Researcher: The target is a SiaC family regulatory phosphoprotein domain-containing protein from Bacteroidota: MEVLKLKGTNVSPEVKFDHIAMTFDISGYSRPENVRDFYLPILKWLEQFVVELSTNRPSISKPIAFNFRLIYFNSSSAKFIFDMITHINAIHAIKFPVMVNWYYDEDDEELKEAGEELSEMADFSFSYYEVKKAK

The starting design is a 64-residue minibinder: DEEIVLLLMSMSGKDRAEGIRYHHKNLSPASFKSLMVVFFEYVDEHIDELLKSPDDQFVGKPLQ

How does it sit?

Modeller: Its third helix lays F40 against target A78, K79, F82 and L118, and I47 against target V35, R36, S76 and F80. Its second helix faces target glutamates, while F58 and V59, in the tail loop, pair backbones with target F73. Every structure and effect on binding here is computed, not measured.

Researcher: What's the predicted effect of the binder edit V43F on binding?

Modeller: Negative. This third-helix valine touches target K79, and phenylalanine also reaches S75 and S76. However, binder F40 loses target L118, and binder D44 trades target R36 for K79, suggesting that the ring crowds its neighbours.

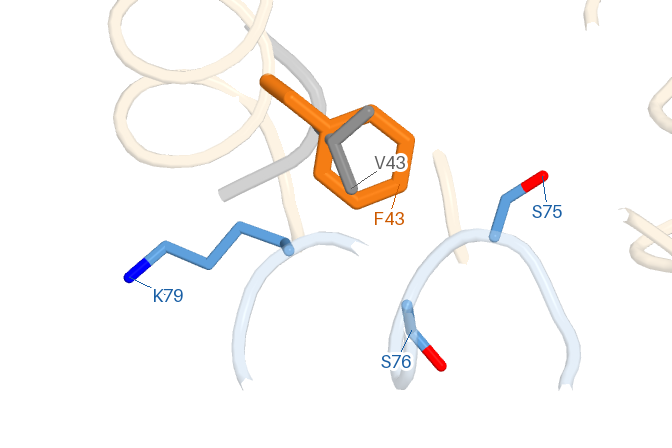
V43F beside target S75, S76 and K79, with the old side chain gray, the new one orange and target residues blue. Dashes in these pictures mark polar contacts in a single prediction; some don't hold up in repeat predictions, and the text doesn't count them.

Researcher: Is binding impaired by G60R with L63R, in the tail?

Modeller: No, it's predicted to be preserved. R60 gains a salt bridge to target E110, while position 63 gives up target N10, Y29 and R31. These changes may cancel, and neither edit is kept.

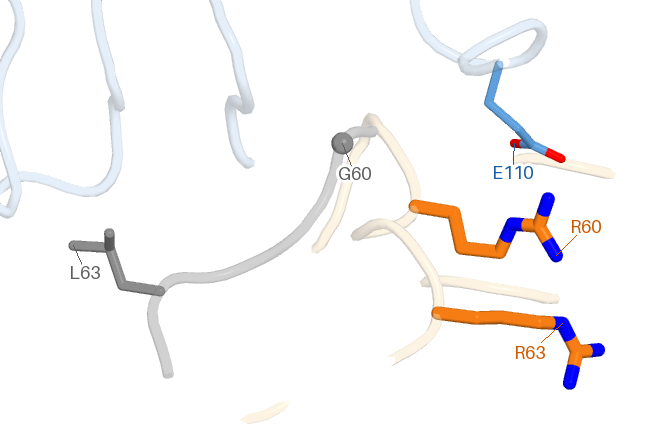
G60R and L63R with target E110, the old binder laid onto the new pose.

Researcher: Does K61R weaken or strengthen the association?

Modeller: Neither, as modelled. Lysine's salt bridge to target D107 goes, but so does its proximity to the like-charged target K133, possibly an even trade. The starting design remains the current lead.

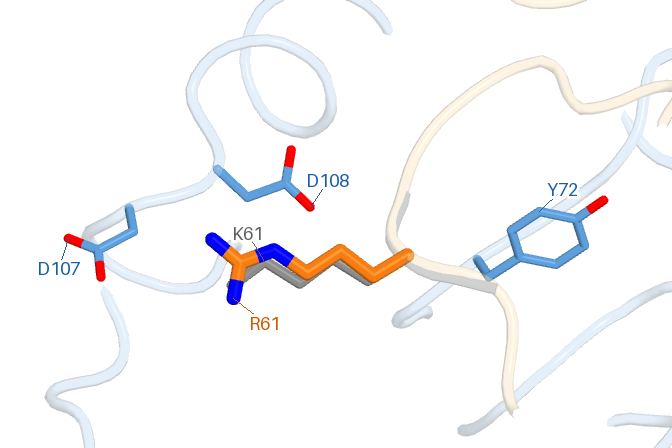
K61R near target Y72, D107 and D108.

Researcher: What's the effect of F58Y with V59S?

Modeller: Positive, by prediction, and this variant becomes the current lead. Y58 keeps phenylalanine's contacts. S59 leaves target A114 but hydrogen-bonds to the backbone of target E110 and L111, and binder K61 now pairs backbones with target I71. Serine's small polar side chain may seat the tail better, though neither edit is isolated.

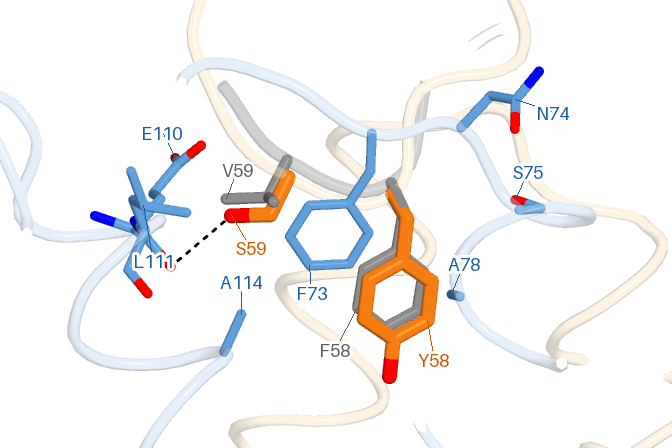
F58Y and V59S among target F73, N74, S75, A78, E110, L111 and A114.

Researcher: Is binding impaired by R21P, F40I and K61E together?

Modeller: Yes, severely in the prediction, with no reliable placement of the binder. Previously, R21 and K61 formed salt bridges to target E113 and D107. Proline could break the second helix, isoleucine underfill F40's site, and glutamate repel the target's acidic loop.

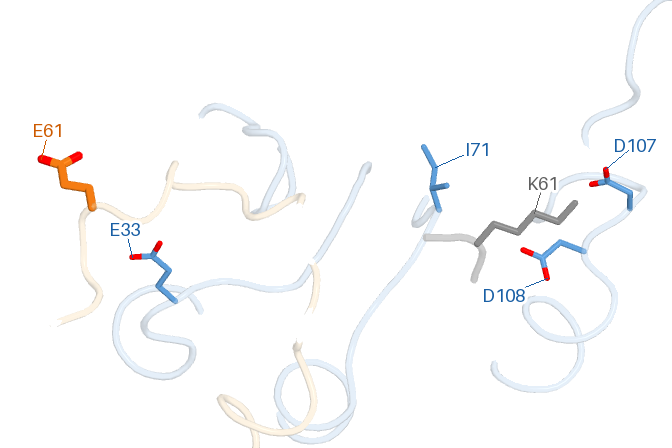
K61E near target E33, I71, D107 and D108, the variant laid onto the earlier pose.

Researcher: Do F32H, P54Q and P62M weaken or strengthen the association?

Modeller: They greatly weaken it in the model. H32, in the third helix, keeps its packing and adds a hydrogen bond to target E120, but binder H24 stops packing there. In the tail, position 54 loses its backbone bond to target N74, while M62 still touches target Y72. No single culprit emerges.

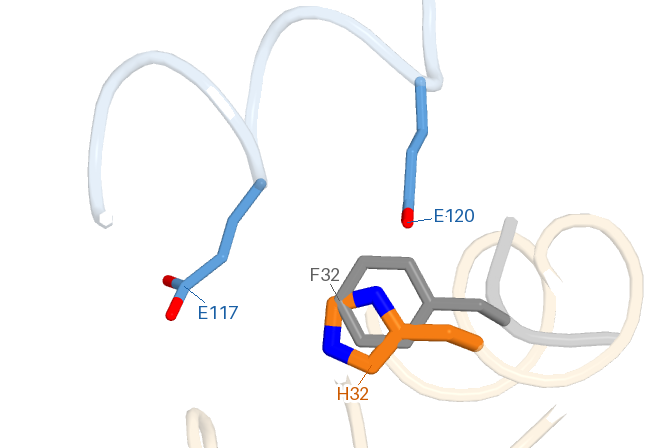
F32H beside target E117 and E120.

Researcher: What does H24R do to predicted binding?

Modeller: The effect is negative. This second-helix histidine lies against target E116, E117 and E120, hydrogen-bonding to E120. Arginine forms salt bridges with E116 and E120 but no longer rests against E120, so the ring's fit may matter more than charge.

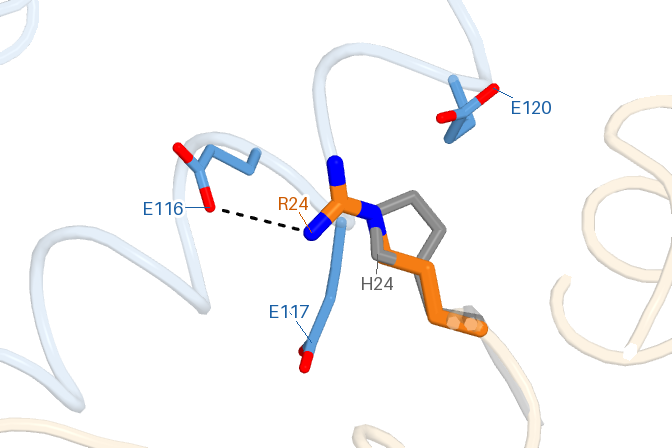
H24R facing target E116, E117 and E120.

Researcher: Is binding impaired by D56F with P62K?

Modeller: Yes, the computed loss is large. Position 56 loses its backbone bonds to target S75, position 62 leaves target Y72, and binder Y58 unpairs from target F73. Together, the edits seem to loosen the tail.

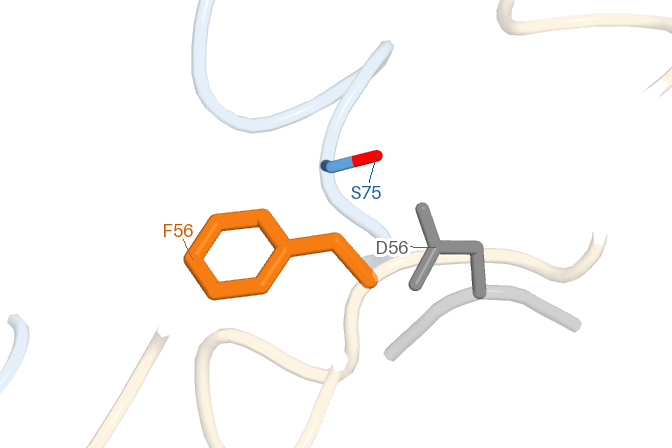
D56F beside target S75.

Researcher: Does the L51D, S59F and K61R variant weaken or strengthen the association?

Modeller: It's predicted to weaken it. D51, in the third helix, adds hydrogen bonds to target V35 and S76. But F59 cannot make serine's bonds to the backbone of target E110 and L111, and R61 loses target D107. The tail's losses may outweigh the gain.

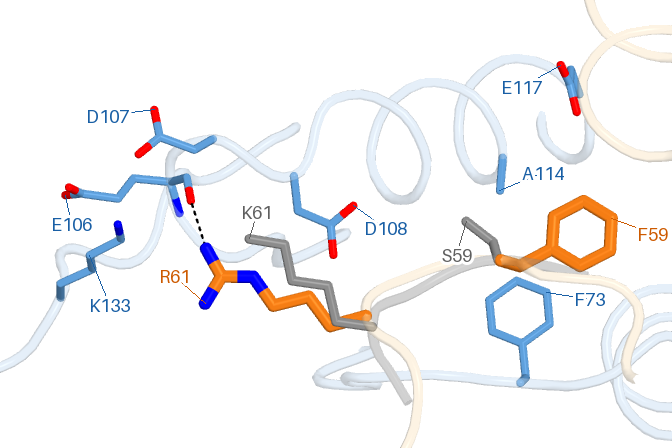
S59F and K61R with target F73, E106, D107, D108, A114, E117 and K133.

Researcher: What's the effect of R21P with I47M?

Modeller: Strongly negative, as computed, and the pose is too uncertain to read. Proline removes the charge that paired with target E113 and may distort the helix, while methionine might fit I47's site poorly.

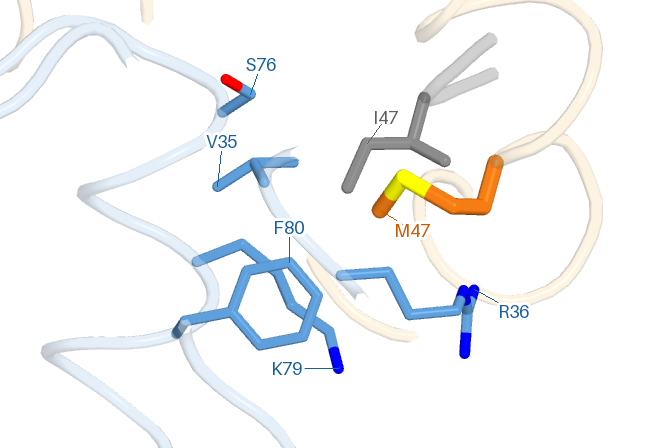
I47M among target V35, R36, S76, K79 and F80.

Researcher: Is binding impaired by K14R, K33E and G60P?

Modeller: Yes, predicted binding falls sharply. On the helices, R14 still only grazes target E110, and E33 still touches target M121. P60 settles against target E110, while binder S59 loses its bonds to the backbone of target E110 and L111. Proline may bend the tail unfavourably, though E33 also brings negative charge toward an acidic surface.

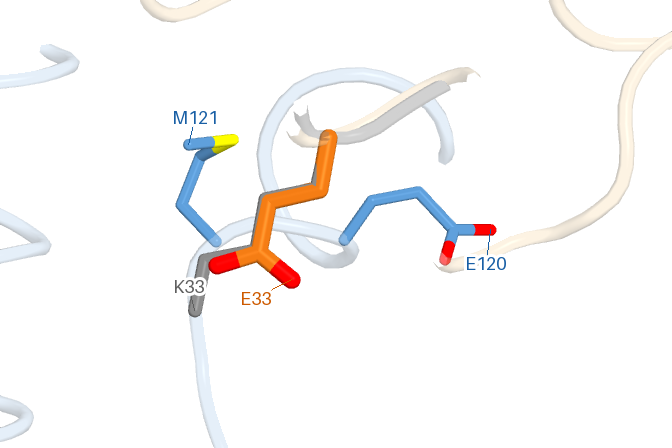
K33E near target E120 and M121.

Researcher: Does Q57K weaken or strengthen the association?

Modeller: Neither, by prediction, so it isn't kept. This tail position stays against target Y72 and adds a salt bridge to E110, which may barely repay the cost of shedding water.

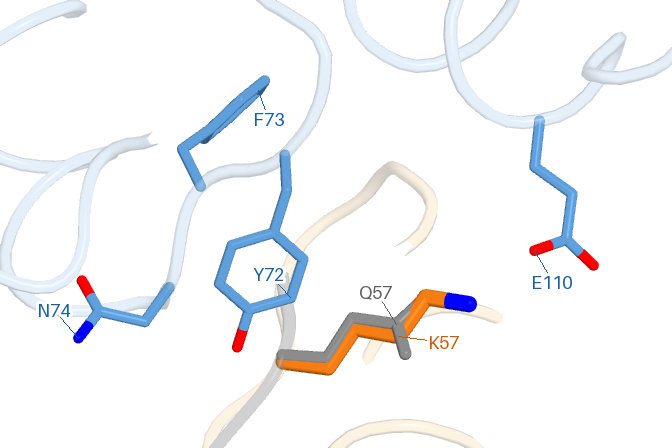
Q57K with target Y72, F73, N74 and E110.

Researcher: And the predicted effect of Q57H?

Modeller: Positive, so it joins the current lead. H57 keeps target Y72, packs against and hydrogen-bonds to target E110, and bonds through its backbone to target S75. Binder G60 also gains a backbone bond to E110. A compact polar ring apparently fits better than flexible glutamine or lysine.

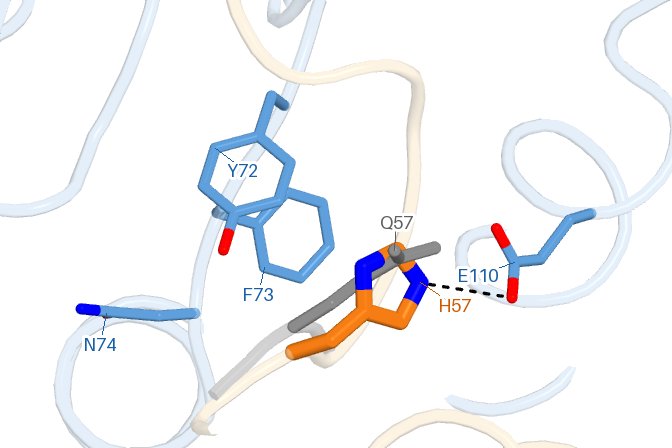
Q57H with target Y72, F73, N74 and E110.

Researcher: Is binding impaired by K33R?

Modeller: No, it's preserved in the model. Arginine retains the charge and the contact with target M121. Its added hydrogen bond to the backbone of target E120 brings no clear benefit, and lysine stays.

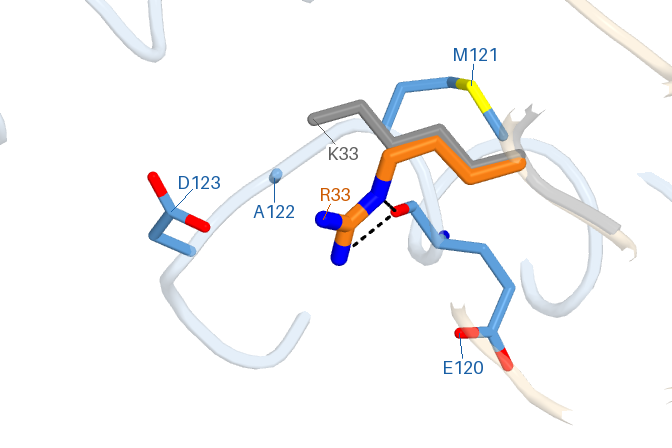
K33R beside target E120, M121, A122 and D123.

Researcher: Does F32L weaken or strengthen the association?

Modeller: It's expected to weaken it. Leucine touches target E120 but loses E117, and binder H24 loses its hold on E120. As H24 also lost packing in the F32H variant, phenylalanine may help position it.

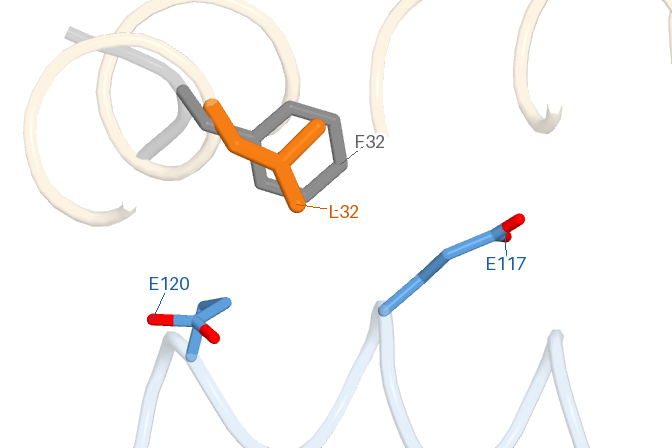
F32L beside target E117 and E120.

Researcher: What's the effect of F40D with I47Y?

Modeller: Strongly negative in the prediction, leaving no trustworthy pose. Aspartate would put a charge where phenylalanine met target F82 and L118, and tyrosine may be too bulky beside target V35 and F80.

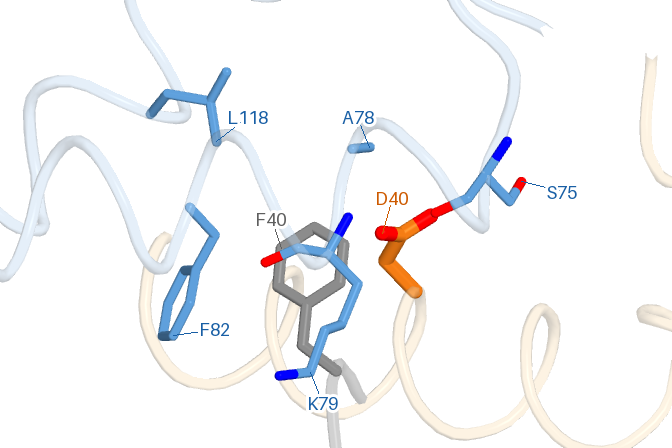
F40D among target S75, A78, K79, F82 and L118, the variant laid onto the earlier pose.

Researcher: Is binding impaired by K33N, Y58M and G60R?

Modeller: Yes, heavily, as modelled, and the new contacts are uncertain. K33 touched target M121, Y58 lay along target F73 to S75, and G60 bonded to target E110. An earlier variant tolerated G60R, so losing the aromatic ring is a plausible but unproven cause.

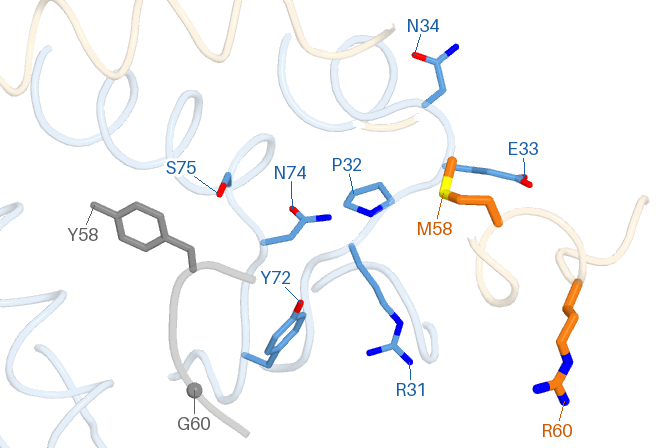
Y58M and G60R with target R31, P32, E33, N34, Y72, N74 and S75, the variant laid onto the earlier pose.

Researcher: Do I47A and K61G weaken or strengthen the association?

Modeller: They weaken it, by prediction. Alanine gives up isoleucine's contacts with target V35, R36, S76 and F80. G61 stops packing against target D108 but still pairs with target I71. Lost side-chain packing is the likely cost.

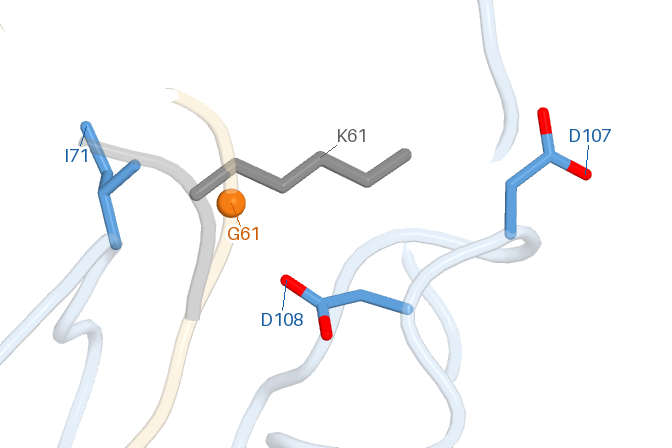
K61G near target I71, D107 and D108.

Researcher: What's the effect of L7K, L51E and K61R?

Modeller: Positive, as computed, making this the current lead. E51 now rests on target V35 and bonds to its backbone, while binder D48 gains a salt bridge to target R36. R61 adds a salt bridge to target D108 and a bond to the backbone of target D107. Position 7, in the first helix, makes no lasting contact either way. K61R alone was neutral in the starting design, so the credit stays with the combination.

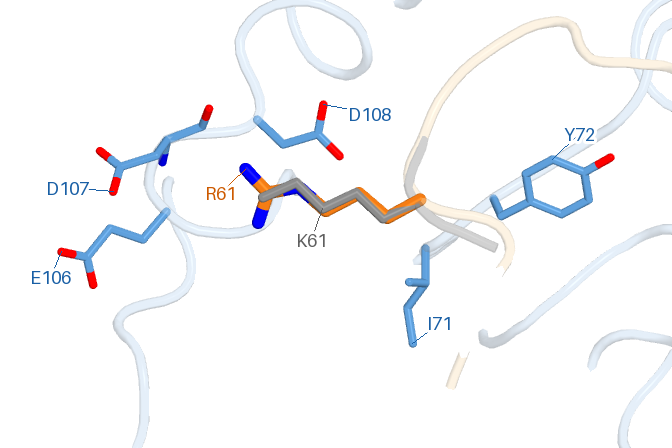
K61R with target I71, Y72, E106, D107 and D108.

Researcher: Which design is best overall?

Modeller: The one carrying L7K, L51E, Q57H, F58Y, V59S and K61R, which has a confidently modelled interface and is predicted to bind far better than the start: DEEIVLKLMSMSGKDRAEGIRYHHKNLSPASFKSLMVVFFEYVDEHIDELEKSPDDHYSGRPLQ

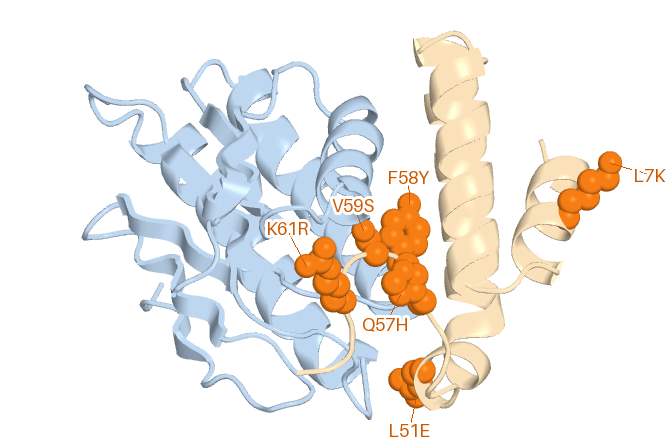
The final complex, target pale blue and binder pale orange, with side chains that differ from the start as orange spheres.

Researcher: What does this target want from a binder?

Modeller: The predictions favor hydrophobic anchors on the third helix, with F40 against target F82 and L118, and I47 against target V35 and F80. They prefer the rings of H24 and F32 over target E117 and E120, and valine over phenylalanine at 43.

They also favor a tail whose backbone pairs with target I71 and F73, with histidine at 57, an aromatic at 58 and small polar serine at 59. D56, G60, E51 and positive charges at 21 and 61 look worth keeping, although for these, as for 40, 47, 58 and 59, the support comes from combined edits.

They discourage proline at 21 or 60, shrinking or charging the anchors, and disturbing the tail's hydrogen bonds. Even on this acidic surface, an added salt bridge alone need not improve predicted binding; close fit appears to count for more.